The target was inorganic diphosphatase from Eubacteriales.

Target sequence: MKRSVTVIVDRPLGSTHPAHPGLVYPVNYGYVPGVIAADGEEQDAYILGSDEPVRQFTGVLAAVVYRRDDVEEKWVVVPVDADFTEAEIARLIDFQEQYFNSTVHLCGD

Starting antibody Fv, numbered sequentially along each chain: VH: EVQLQESGPSLVKPSQTLSLTCSVTGDSVTNILYSWIRKFPGNKLEYMGYIASDGGINYHPSLKSRISITRDTSKNQYYLQLNSVTTEDTATYYCARYFQYYWGQGTSVTVSS VL: DIVLTQSPATLSVTPGDSVSLSCRASQSINSNLHWYQQKSHESPRLLIKYVSIRASGIPSRFSGSGSGTDFTLSINSVETEDFGMYFCQQAYLEPTTFGGGTKLEIK

All structures were modelled, and every statement about binding rests on a prediction, not an experiment.

Round 1 tried VH I32L + A52N with VL E94S, a combination strongly disfavored by the calculation. VH Ile32, in CDR-H1, had rested against the target's Leu13 and Pro53, while VH Ala52 and VL Glu94 had only grazed the target. The variant could not be placed reliably, so the loss could not be traced to any one replacement. The starting design remained the baseline.

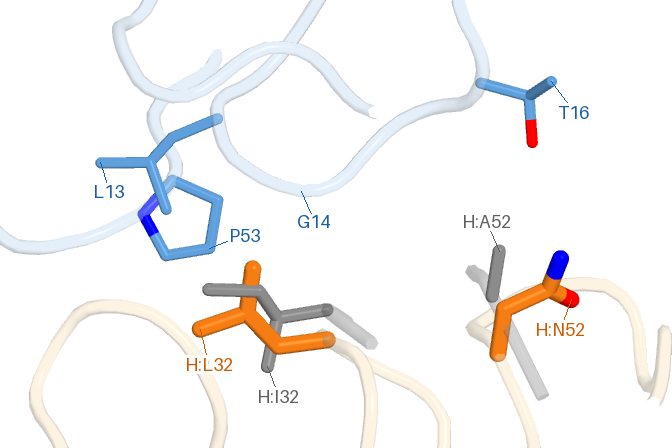
VH I32L + A52N near target Leu13, Gly14, Thr16 and Pro53, with old side chains gray, new ones orange and target residues blue. These views use one predicted model apiece and draw its polar contacts as dashes; the description keeps to bonds found in a majority of the models.

Round 2, VH I32A + Y50M + Y102R, was expected to be a much weaker binder and was discarded. It shortened VH Ile32, removed the CDR-H2 ring lying against target Val24, and put a positive charge where VH Tyr102 had brushed target Glu52. Lost nonpolar contact was a plausible cause, but no dependable model of the complex emerged.

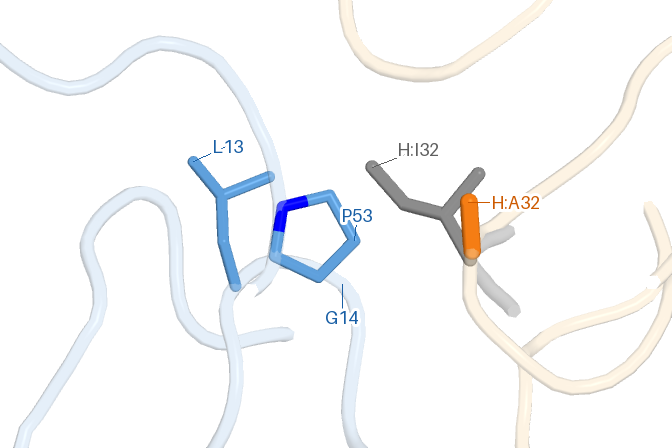
VH I32A with target Leu13, Gly14 and Pro53.

In round 3, VH Y98N was favored by the calculation and became the baseline. The CDR-H3 tyrosine had covered target Leu13, Gly14, Val24 and Pro26, whereas asparagine only skimmed Leu13 and Asp51, and VH Tyr101 lost its hold on target Asp51. In exchange, VH Ser53 gained hydrogen bonds to the backbone of target Gly14 and Ser15. The bulky ring may have kept CDR-H2 from settling against this loop.

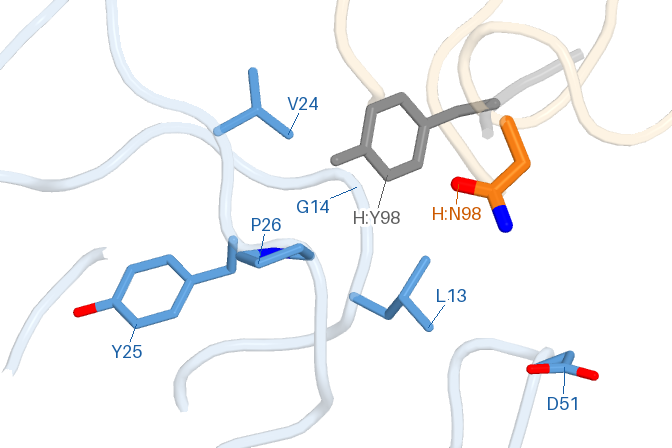
VH Y98N with target Leu13, Gly14, Val24, Tyr25, Pro26 and Asp51.

Round 4 combined VH S53N with VL K49N + I53N. The calculation strongly disfavored it, and the baseline stood. VH Ser53 had supplied the new backbone hydrogen bonds, the framework residue VL Lys49 a salt bridge to target Asp51, and VL Ile53 contact with target Glu88 and Leu92. Asparagine offers neither charge nor much nonpolar surface, but without a trustworthy pose the effects could not be separated.

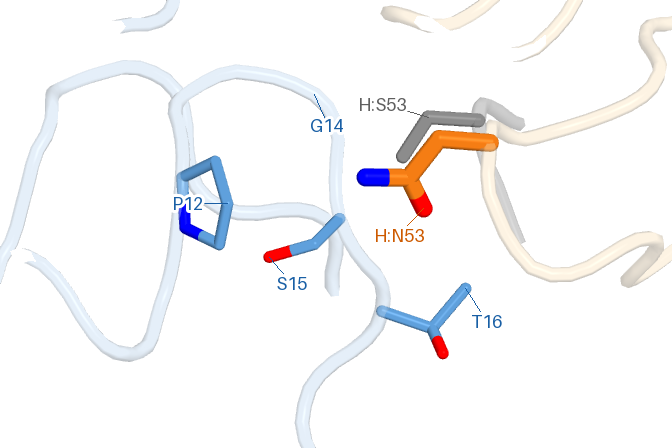
VH S53N with target Pro12, Gly14, Ser15 and Thr16.

VH I32V, in round 5, left predicted binding essentially unchanged and was not adopted. Valine stayed against target Pro53 but no longer reached Leu13. Small gains elsewhere, including a hydrogen bond from VH Asn98 to the backbone of target Asp51, may have compensated. The full length of isoleucine appeared dispensable.

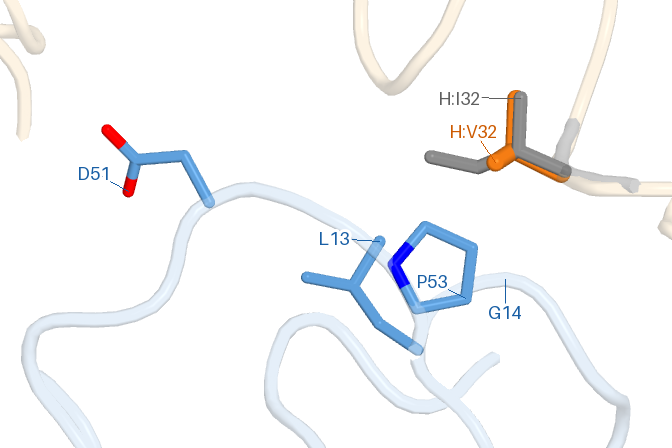
VH I32V with target Leu13, Gly14, Asp51 and Pro53.

Round 6 introduced VH Y50L + F99L with VL N30E and was expected to bind far more weakly, so the baseline was retained. Both VH rings had lain against target Val24, and VH Tyr50 had also hydrogen-bonded to the backbone of Gly22, which a leucine side chain cannot do. VL Asn30 had hydrogen-bonded to target Asp94, where glutamate would face a like charge. These explanations remained conjecture, since the binding mode was unresolved.

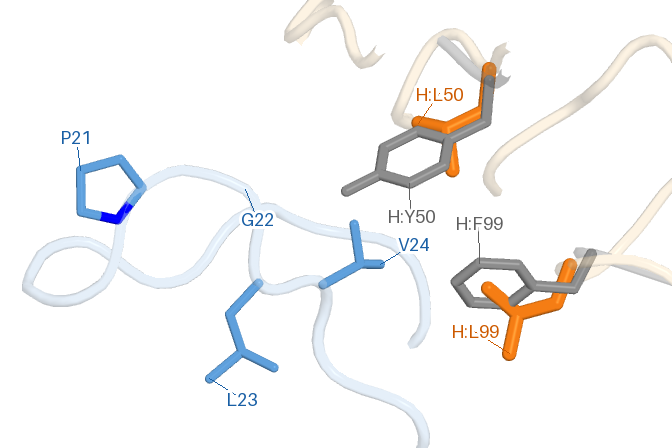
VH Y50L + F99L with target Pro21, Gly22, Leu23 and Val24.

In round 7, VL I53R was heavily disfavored by the calculation and rejected. The CDR-L2 isoleucine had sat against Glu88 and Leu92 of a target helix. Arginine might in principle have paired with the glutamate, yet the variant found no convincing placement. This isolated replacement suggested that the site needed a compact, nonpolar side chain more than a complementary charge.

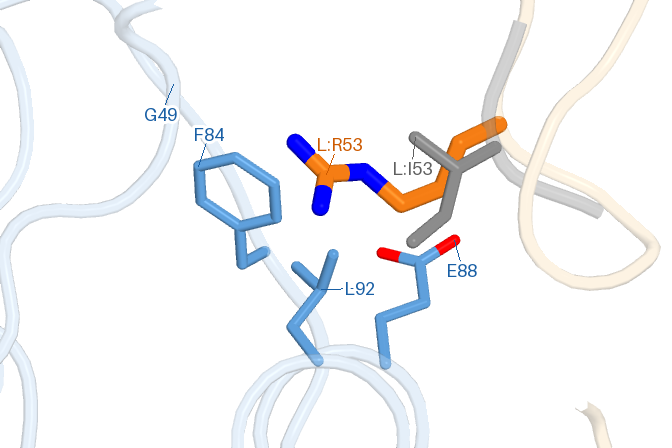
VL I53R, laid onto the earlier design's pose, with target Gly49, Phe84, Glu88 and Leu92.

Round 8 paired VH Q100L with VL N30G, giving what was expected to be a weaker binder, and neither was kept. VH position 100 made no persistent contact before or after. Glycine in CDR-L1 gave up the hydrogen bond to target Asp94, and VL Tyr50 lost a backbone hydrogen bond to target Arg91, although VL Ser31 gained a bond to that arginine. Leaving Asp94 without its partner was the likelier cost.

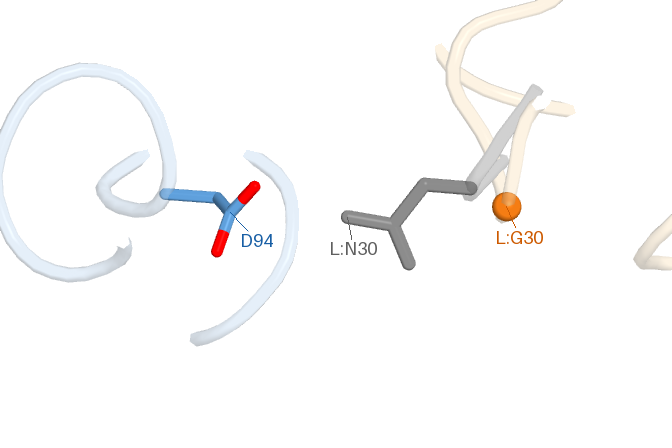
VL N30G with target Asp94.

The calculation was indifferent to round 9, VL N32K + E94T, and the baseline did not change. VL Lys32 formed a salt bridge with target Asp94 where asparagine had made no lasting contact, and VL position 94 stayed clear of the target. VL Ile53 picked up target Phe84, but VH Asp54 lost its hydrogen bond to the backbone of target Thr16. Gains on one side may have been cancelled on the other.

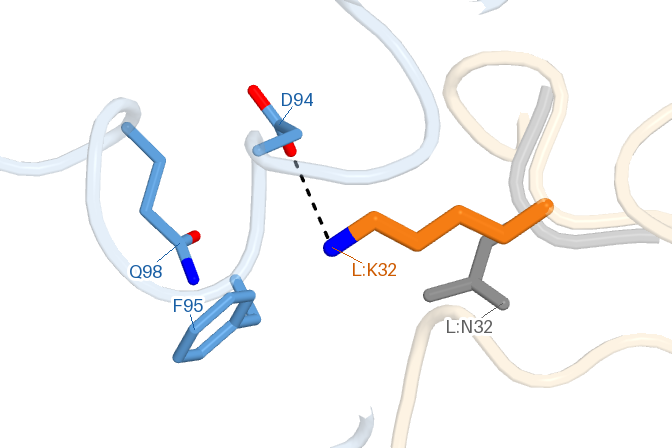
VL N32K with target Asp94, Phe95 and Gln98.

Round 10, VL N30R + Y92K, was expected to be a stronger binder and became the baseline. VL Arg30 turned the hydrogen bond with target Asp94 into a salt bridge, while VL Lys92, in CDR-L3, merely brushed target Gln98. Arginine offers both charge and hydrogen-bond donors to a carboxylate, making it the more plausible contributor, though it was not tested alone.

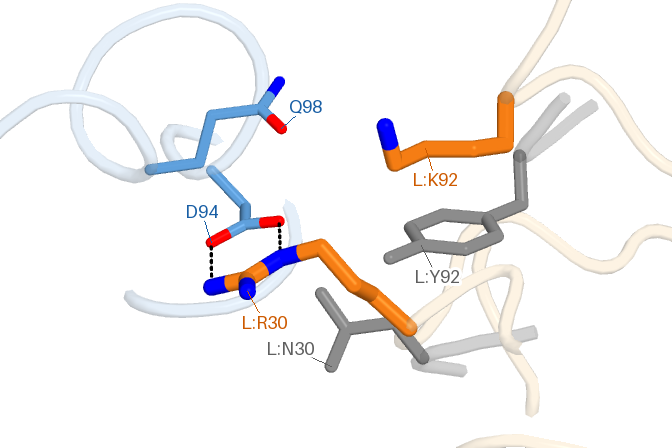
VL N30R + Y92K with target Asp94 and Gln98.

Round 11 brought VH D54E + F99S, which the calculation disfavored by a wide margin, and both were dropped. VH Asp54 had hydrogen-bonded to the side chain and backbone of target Thr16, but the longer glutamate only glanced off Ser15 and Thr16. Serine abandoned the contact of VH Phe99 with target Val24 and Pro26, and VH Ser53 came away from target Gly14. Both the short acid's geometry and the ring's surface probably mattered.

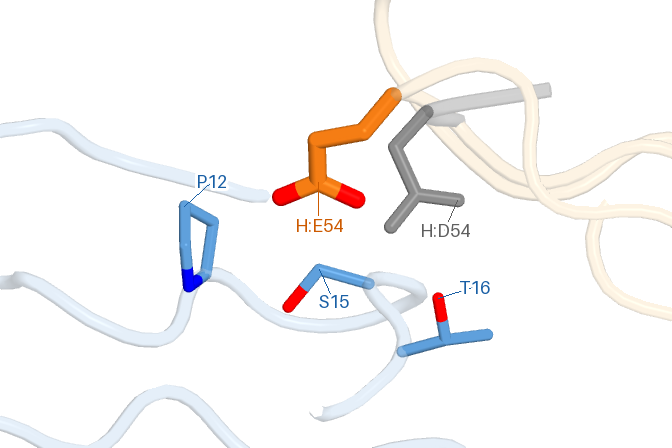
VH D54E with target Pro12, Ser15 and Thr16.

In round 12, VH N98L with VL I53N was expected to be a far weaker binder and was set aside. VH Leu98 made only slight contact with target Gly14 and Val24, and CDR-H2 lost backbone hydrogen bonds to Gly14 and Thr16. VL Asn53 sat loosely by target Phe84, Glu88 and Leu92. The result echoed rounds 3 and 7, suggesting that VH position 98 disliked hydrophobic bulk while VL position 53 needed it.

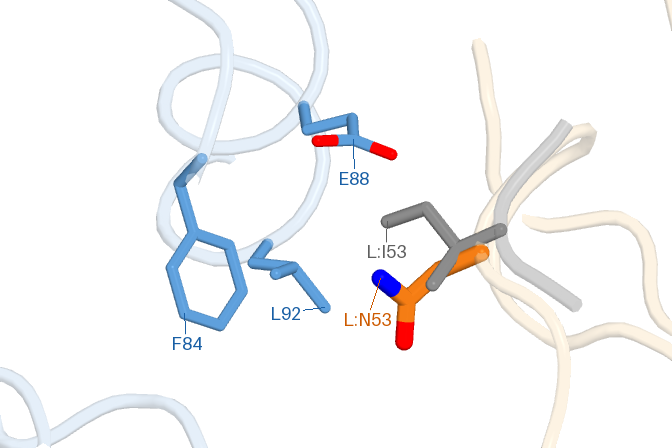
VL I53N with target Phe84, Glu88 and Leu92.

Round 13 joined VH I32G to VL A91S + E94W. It was favored by the calculation and became the baseline. Glycine kept only faint contact with target Leu13, Gly14 and Pro53, but VH Asn98 and Phe99 now met Leu13, and VH Asn98 hydrogen-bonded to the backbone of target Asp51. Removing the side chain may have let CDR-H3 move closer. Neither VL replacement engaged the target consistently, although indirect effects were possible, and alanine at VH position 32 had fared badly alongside other replacements in round 2.

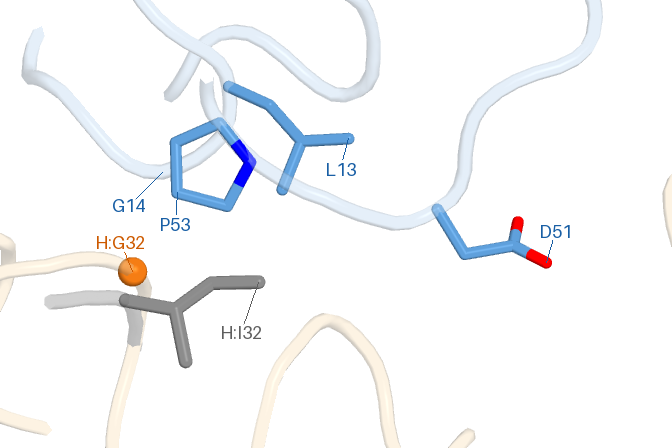
VH I32G with target Leu13, Gly14, Asp51 and Pro53.

VL S31D, in round 14, was disfavored by the calculation and not retained. Aspartate kept the serine's contact with target Arg91 and added a salt bridge, so the contacts did not explain the decline. The cost of desolvating a carboxylate, or repulsion from target Asp94 a helical turn away, may have outweighed the new pairing.

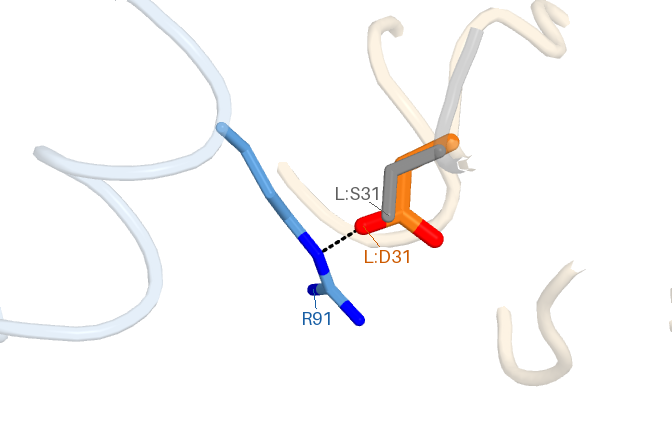
VL S31D with target Arg91.

Round 15 tested VH S53N + F99I with VL S52W. This was expected to be a much weaker binder, and the baseline held. VH Asn53 leaned on target Ser15 instead of bonding to Gly14, and VH Ile99 lost the ring's contact with target Leu13, Val24, Tyr25 and Pro26. VL Trp52 traded a hydrogen bond to target Arg91 for contact with Ala87, Glu88 and Arg91. VH Asp54 and Asn98 also lost backbone hydrogen bonds, and the added surface apparently could not make up the deficit.

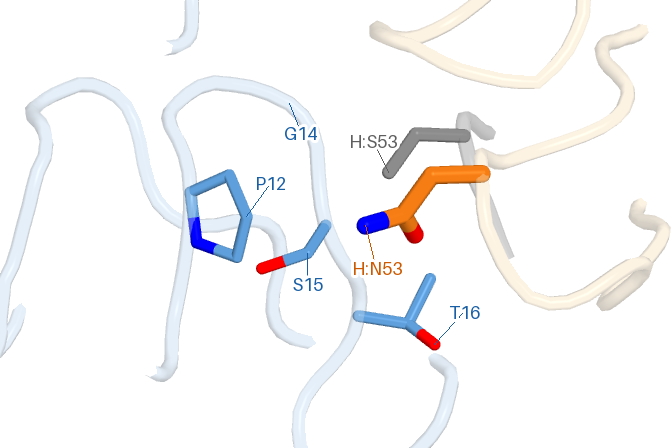
VH S53N with target Pro12, Gly14, Ser15 and Thr16.

In round 16, VH L33Q with VL Y50R was sharply disfavored by the calculation and was not carried forward. VH Leu33 had rested on target Val24, and VL Tyr50 on target Leu92. Both replacements put polar groups against nonpolar residues, a likely penalty, though the modelled complex was too uncertain to confirm it.

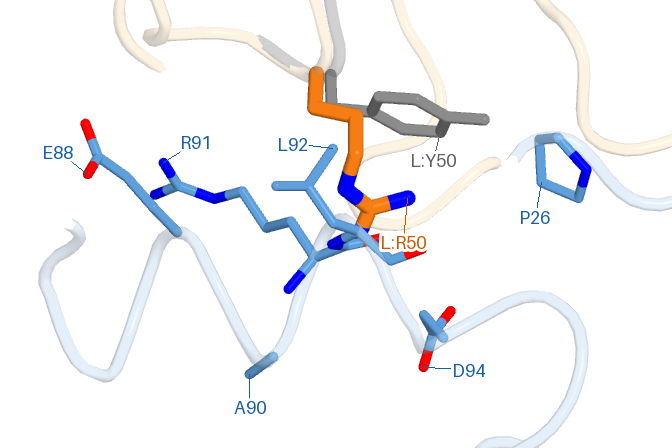
VL Y50R, laid onto the earlier design's pose, with target Pro26, Glu88, Ala90, Arg91, Leu92 and Asp94.

The best design was that of round 13, carrying VH I32G + Y98N and VL N30R + A91S + Y92K + E94W. It had a confidently modelled interface and was expected to be a far stronger binder than the starting Fv.

Final sequence: VH: EVQLQESGPSLVKPSQTLSLTCSVTGDSVTNGLYSWIRKFPGNKLEYMGYIASDGGINYHPSLKSRISITRDTSKNQYYLQLNSVTTEDTATYYCARNFQYYWGQGTSVTVSS VL: DIVLTQSPATLSVTPGDSVSLSCRASQSIRSNLHWYQQKSHESPRLLIKYVSIRASGIPSRFSGSGSGTDFTLSINSVETEDFGMYFCQQSKLWPTTFGGGTKLEIK

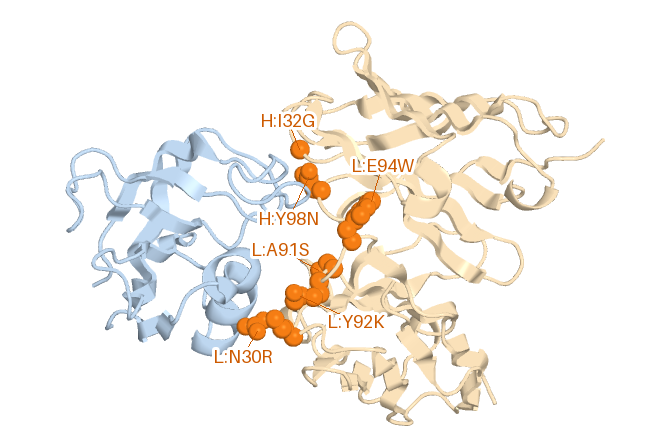
The final complex, with the target pale blue, the binder pale orange and side chains that differ from the start as orange spheres.

Against the target's loops, the predictions favored close approach by VH. Ser53 and Asp54 of CDR-H2 supplied short polar groups for target Gly14 and Thr16. VH Phe99 spread an aromatic ring over target Leu13 and Val24 to Pro26, with VH Leu33 and Tyr50 also covering Val24. A modest polar residue at VH position 98, and possibly glycine at position 32, left room for this fit.

Along the target's helix, the predictions favored nonpolar surface from VL Ile53 and Tyr50 against Leu92, with neutral VL Ser31 and Ser52 beside Arg91. Positive side chains met the target's acids: VL Arg30 at Asp94, VL Lys49 at Asp51 and VH Arg97 at Glu52.

The calculation argued against bulk at VH position 98, charged or polar residues at VL position 53 and an acid at VL position 31. On the less direct evidence of combined replacements, it also argued against lengthening VH Ser53 or Asp54 and removing the rings at VH positions 50 and 99. An extra salt bridge did not by itself ensure stronger predicted binding, whereas every improved design kept the CDR-H2 hydrogen bonds to the target's backbone.